Our target is a TPR domain protein from Bacillus: MEHLLKQAIKLRNEKKYAQSKEMLIGLTNFTKDAEVLYQCAWIHDVMGLETEAVPYYEQAIANGLDGESLCGAYIGLGSTYRCIGNMKRQLQY

We start from this 88-residue minibinder: MSEDDREARRLFRRIADFAERYTGSSESSLRIFVVAMSIDSDEEAERVFRSFFPDRSLEEARKLFKALYEVLDRRAERKLEERRRRRR

Modelled complex:
């Protein structure tokens, strides 16, 4: 499991986003590990799939994410909420 | 890691320290700031802060939240601008 997680992160760093996302979604079918969920949120966020990233960030936090990853999850979630809110305000006019 | 990300992490650490000082739990207080970021109403956001922070700490809480809010809002705007550029 940890090997596959490291491989998915490597793919993201190589900007192979679709492959990384597919692998991380697959991993979430086998585990509710907080770090796996956080990385799944991150790959969706970086691909501009903000509404899909939100539940993964929230699940990661709920499942006991800690340390620097917890900080990153709150920053990512907060930024995603702001991004979604900015889109709604633009559409109102 | 962008400069906005570094600033957000510094503010986040300050918010956690502040919150632990007044509530005894940095985890619970981080949830308060996340909830506040989903709020579109100034009146409701104020109600949330009043429900979690004692009166004497409210001004500091508002300053920390506003600082973090502005950093994250800049980050969100940059992402939206980059998305528009890719469509051109």

Every structure and every shift in binding here is computed, not measured.

Our first mutant is R31Q/R75S. The binder's R31, on helix 2, only grazes target I61 and Y74, while its R75, on helix 4, hydrogen-bonds to target S79. The result is a predicted loss of binding. No reliable complex emerges, so we can only suspect that serine is too short to keep that bond. The starting design remains the baseline, our best so far.

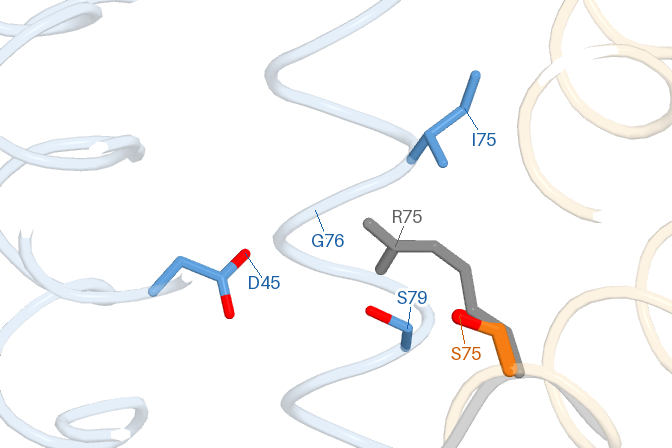
R75S is shown near target I75 and S79, with the old side chain gray, the new one orange and target residues blue. The close-ups each come from a single predicted structure, whose polar contacts are dashed; only those that persist from model to model count as bonds in the text.

Next comes D55E/R83Y, both on helix 4. D55 has no regular partner on the target, and R83 forms a salt bridge with target E50. We get a predicted gain. Neither new residue makes a lasting contact, so the contacts don't explain it. Both edits enter the baseline.

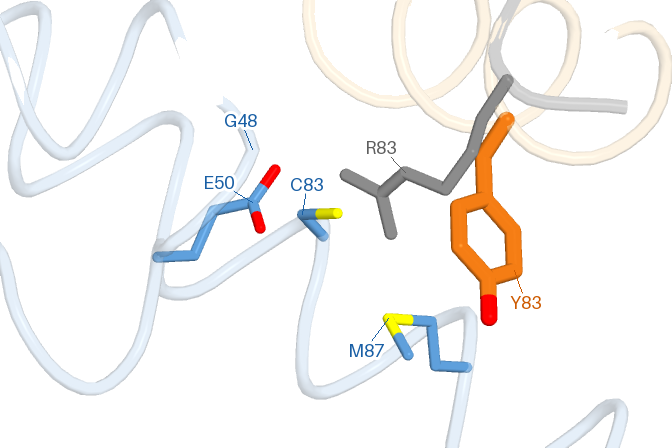
R83Y sits near target G48, E50, C83 and M87.

Now consider L30M/M37I/Y69E. On helix 2, L30 rests against target Y74. M37, further along, and Y69, on helix 4, both lean on target R82 and hydrogen-bond to it, M37 through its backbone. This mutant is predicted to diminish binding. Its placement is uncertain, but disturbing two partners of that arginine may be the cost.

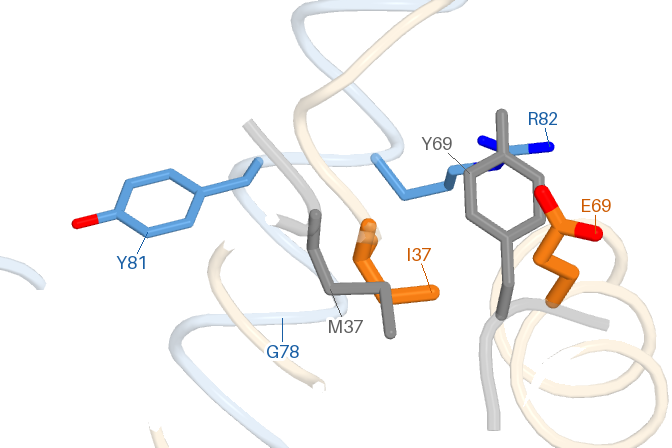
M37I/Y69E appears with target G78, Y81 and R82.

What about A8I/R75L/E77T? A8, on helix 1, sits against target I75. The binder's R75 touches that same isoleucine and bonds to target S79, while E77 brushes target N86. Here the predicted loss is large, and we have no dependable structure. Isoleucine may crowd the alanine's spot, and leucine cannot supply the hydrogen bond.

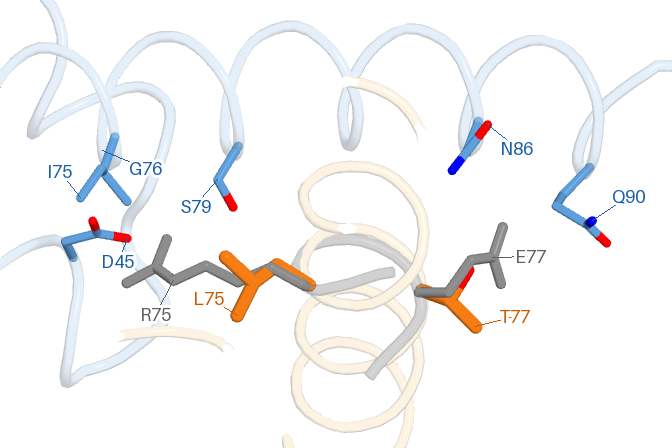
R75L/E77T is drawn with target I75, S79 and N86.

In R9Q/Y69L, we change Y69, the partner of target R82, along with R9 on helix 1. R9 holds target E68 by a salt bridge and a bond to its backbone, and lies across target C71 and I75. Binding is predicted to diminish sharply. The model finds no convincing arrangement, perhaps because polar links on two helices go at once.

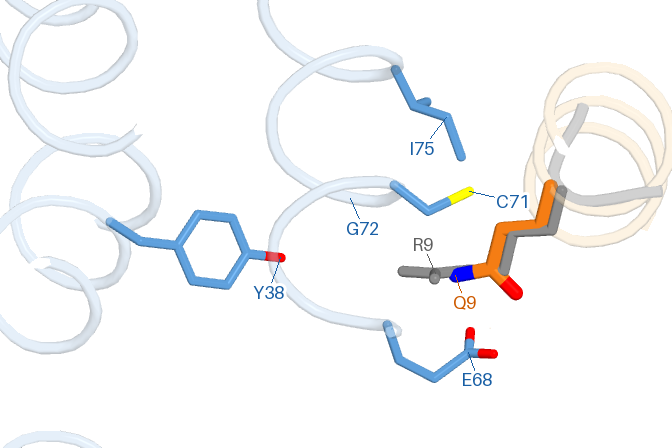
R9Q is laid onto the earlier design's pose, beside target E68, C71 and I75.

Take D5N/L80F/R84Y. D5, on helix 1, skims target I75. Near the end of helix 4, L80 meets target C83 and M87, and R84 hydrogen-bonds to target Q90. A large predicted loss follows. The new contacts are unclear, though two aromatic rings might fit poorly there.

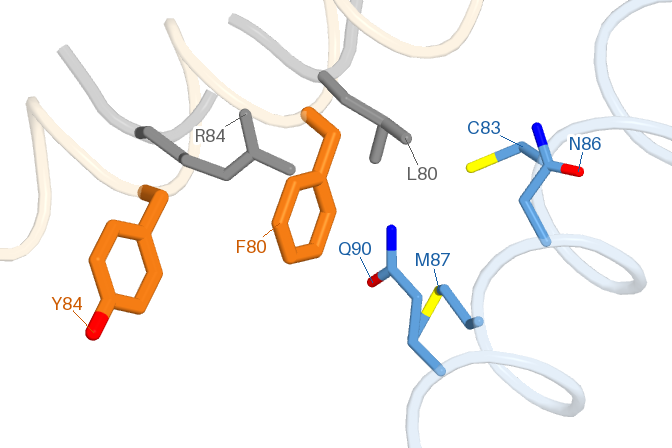
L80F/R84Y is shown with target C83, M87 and Q90.

With D5G/S38Q we revisit D5 and change S38, which sits on helix 2 against target Y81. This gives a predicted loss, with no trustworthy complex to inspect. Glycine could loosen helix 1, or glutamine could be too long beside the target's ring.

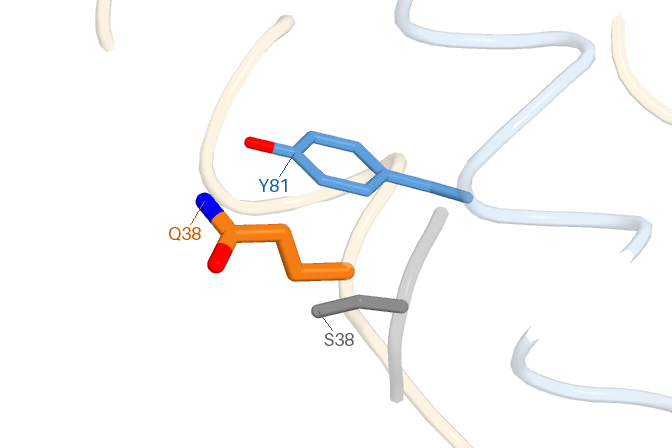
S38Q lies beside target Y81.

Let's turn to E27R/L72M. E27, on helix 2, has only a glancing contact with target I61 and Y74, and L72, on helix 4, covers target I75 and G78. The pair is predicted to boost binding. R27 now hydrogen-bonds to the backbone of target I61 and L65 and rests on target L70. M72 keeps the leucine's contacts and adds target S79 and R82, although the binder's L80 lets go of target C83. Arginine suits exposed backbone carbonyls, and flexible methionine can spread along a helix, so either edit could be responsible. We carry both forward.

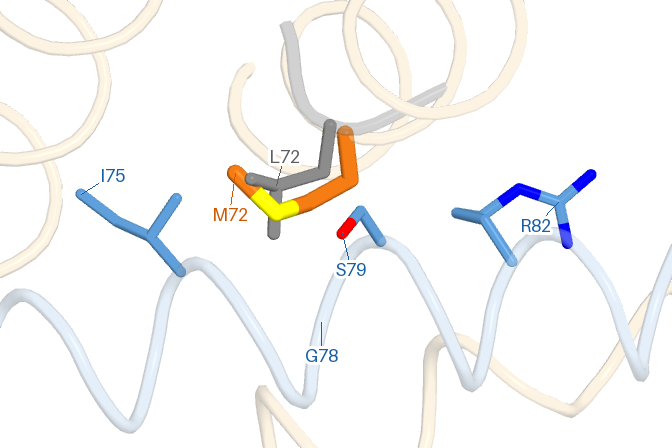
L72M faces target I75, G78, S79 and R82.

Here is a single edit, F12H. On helix 1, F12 nestles against target C71, Y74 and I75. We see a large predicted loss, and the binder can no longer be placed with confidence. Histidine keeps a ring but is more polar, which probably suits this greasy patch badly.

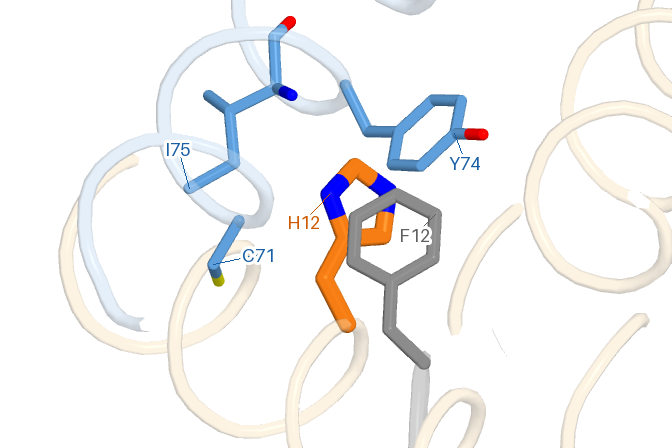
F12H is drawn with target C71, Y74 and I75.

Our next mutant is R31K/R75N/A76Q. By now R31 has no consistent contact. R75 still touches target I75 and bonds to target S79, and its neighbor A76 just reaches target S79, R82 and C83. These edits are predicted to diminish binding greatly. Without a clear structure, we can guess that asparagine falls short or that glutamine needs more room than alanine leaves.

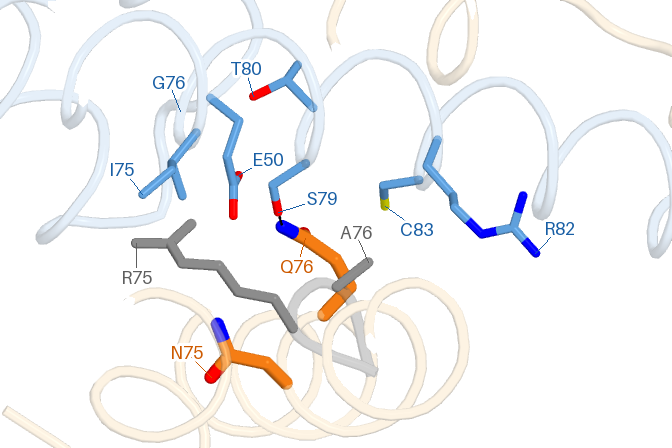
R75N/A76Q appears near target I75, S79, R82 and C83.

R9E/R27L replaces two arginines that bond to the target's backbone, R9 at target E68 and R27 at target I61 and L65. The predicted loss is large, and the binder's position is unresolved. Plausibly, glutamate repels target E68, while leucine's side chain offers no hydrogen bonds.

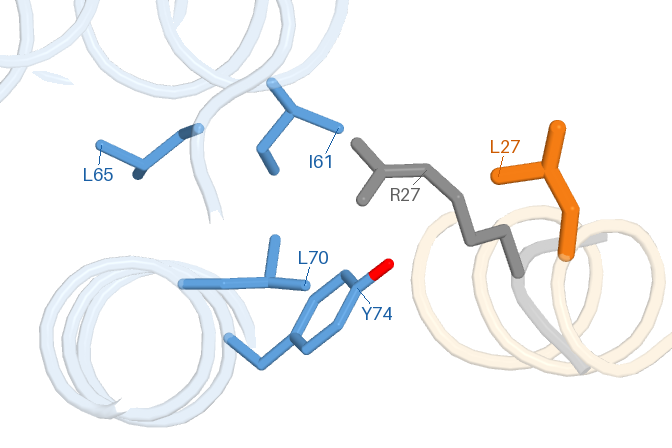
R27L is overlaid on the earlier design's pose, near target I61, L65, L70 and Y74.

Now try F12N/E77L, with F12 on the patch around target C71 and Y74, and E77 at the fringe by target N86. This brings a steep predicted loss and no credible complex. Given the histidine result, a polar residue at position 12 is the likelier culprit, although we can't separate the edits.

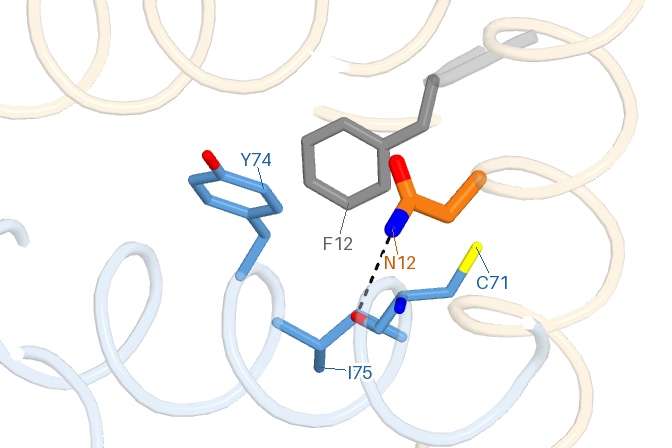
F12N is shown against target C71, Y74 and I75.

We move to L30Y/D73E/Y83T. L30 contacts target Y74, D73 on helix 4 forms a salt bridge with target R82, and Y83 has no stable partner. Predicted binding diminishes markedly. We can't read the new contacts, but tyrosine may be too bulky, or the longer glutamate may misplace the bridge despite keeping its charge.

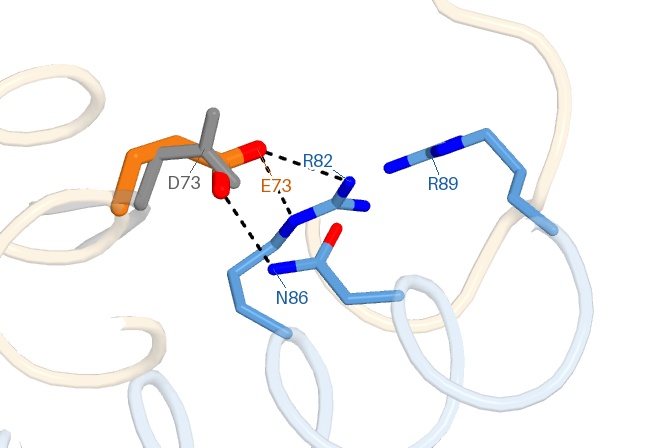
D73E sits near target R82, N86 and R89.

In I39Q/Y69K/M72F, all three old residues meet target R82. I39 grazes it from a loop, Y69 leans on it and hydrogen-bonds to it, and M72 reaches it while covering target I75, G78 and S79. The outcome is a large predicted loss. Q39 still grazes that arginine, K69 touches it without the bond, and F72 loses it. The binder's M37 also parts from target Y81. Perhaps a rigid ring follows this surface less well than methionine, but no edit is isolated.

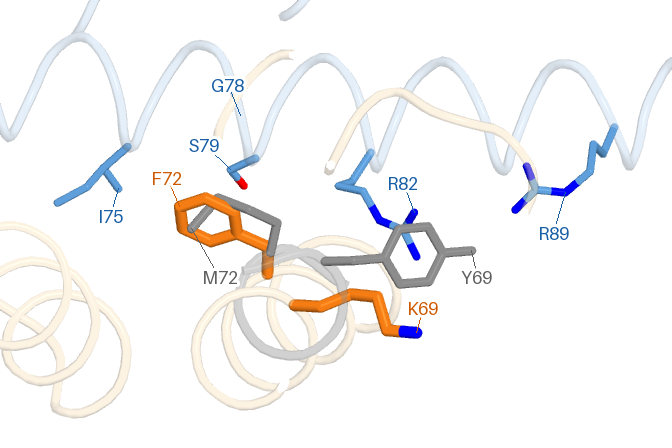
Y69K/M72F is drawn with target I75, G78, S79 and R82.

Then there is R31F/A67E/Y69K. Neither R31 nor A67, on helix 4, steadily engages the target, while Y69 has its bond to target R82. This combination yields a predicted gain and becomes the baseline. F31 settles against target I61, E67 stays free, and K69 touches target R82 without a hydrogen bond. Elsewhere, the binder's K79 gains a bond to target T80, while V34 loses target Y81 and M72 loses target R82. The new hydrophobic contact may outweigh those losses. Since Y69K appears in both a predicted gain and a predicted loss, we can say only that it is tolerated here.

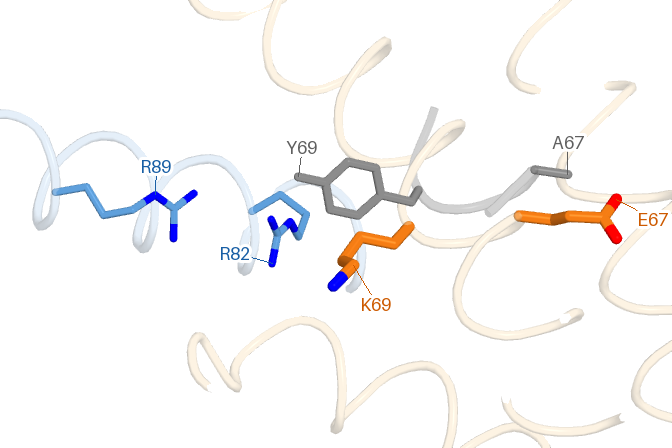
A67E/Y69K appears with target R82 and R89.

Consider F12I, a single edit to the ring lying on target C71, Y74 and I75. It is predicted to boost binding, and we keep it. I12 holds target C71 and Y74 but gives up target I75. The binder's V34 regains target Y81, and its R75 no longer presses on target S79. Set beside histidine and asparagine, this suggests that the site needs hydrophobic character more than a ring, and that a compact side chain may let the helices seat better.

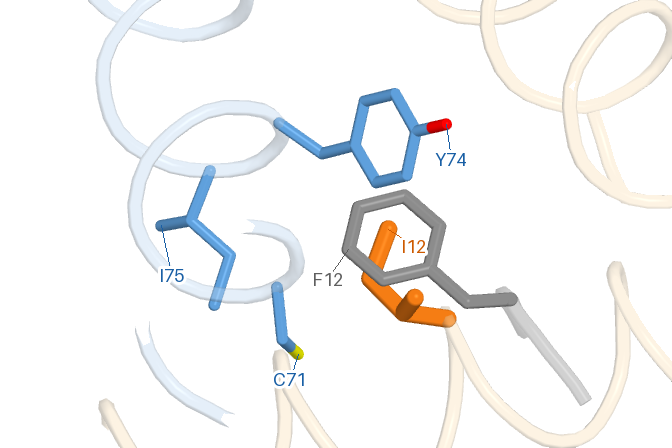
F12I is shown beside target C71, Y74 and I75.

That gives us the best design overall, F12I/E27R/R31F/D55E/A67E/Y69K/L72M/R83Y, with a large predicted gain over the start: MSEDDREARRLIRRIADFAERYTGSSRSSLFIFVVAMSIDSDEEAERVFRSFFPERSLEEARKLFKELKEVMDRRAERKLEEYRRRRR

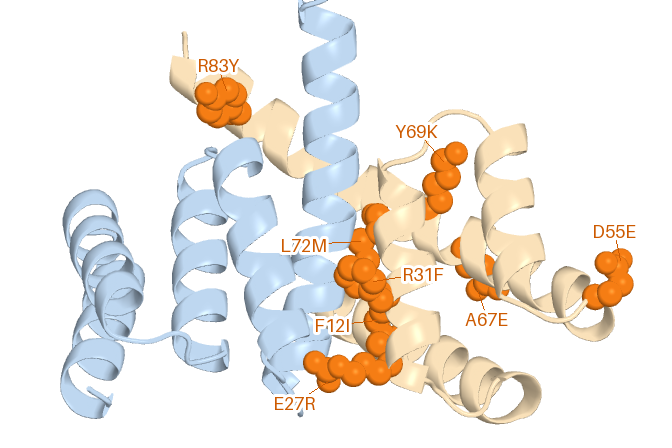
The whole final complex shows the target in pale blue, the binder in pale orange and side chains that differ from the start as orange spheres.

So what does this target want? The predictions favor hydrophobic cover along its helix from C71 to C83. The binder supplies that with I12, L30, V34, M37 and flexible M72, with small residues at 8, 38 and 76, and with F31 reaching over to target I61. The clearest evidence is at position 12, where isoleucine beats phenylalanine and histidine fares far worse.

Around that core, the predictions favor polar anchors: the binder's R9 at target E68, R27 at the backbone of target I61 and L65, D73 at target R82, and K79 at target D45 and T80. They argue against polar residues at binder position 12 and, more tentatively because those edits came in groups, against removing the arginines at 9, 27 and 75 or adding bulk at 8, 30, 38, 76 and 80.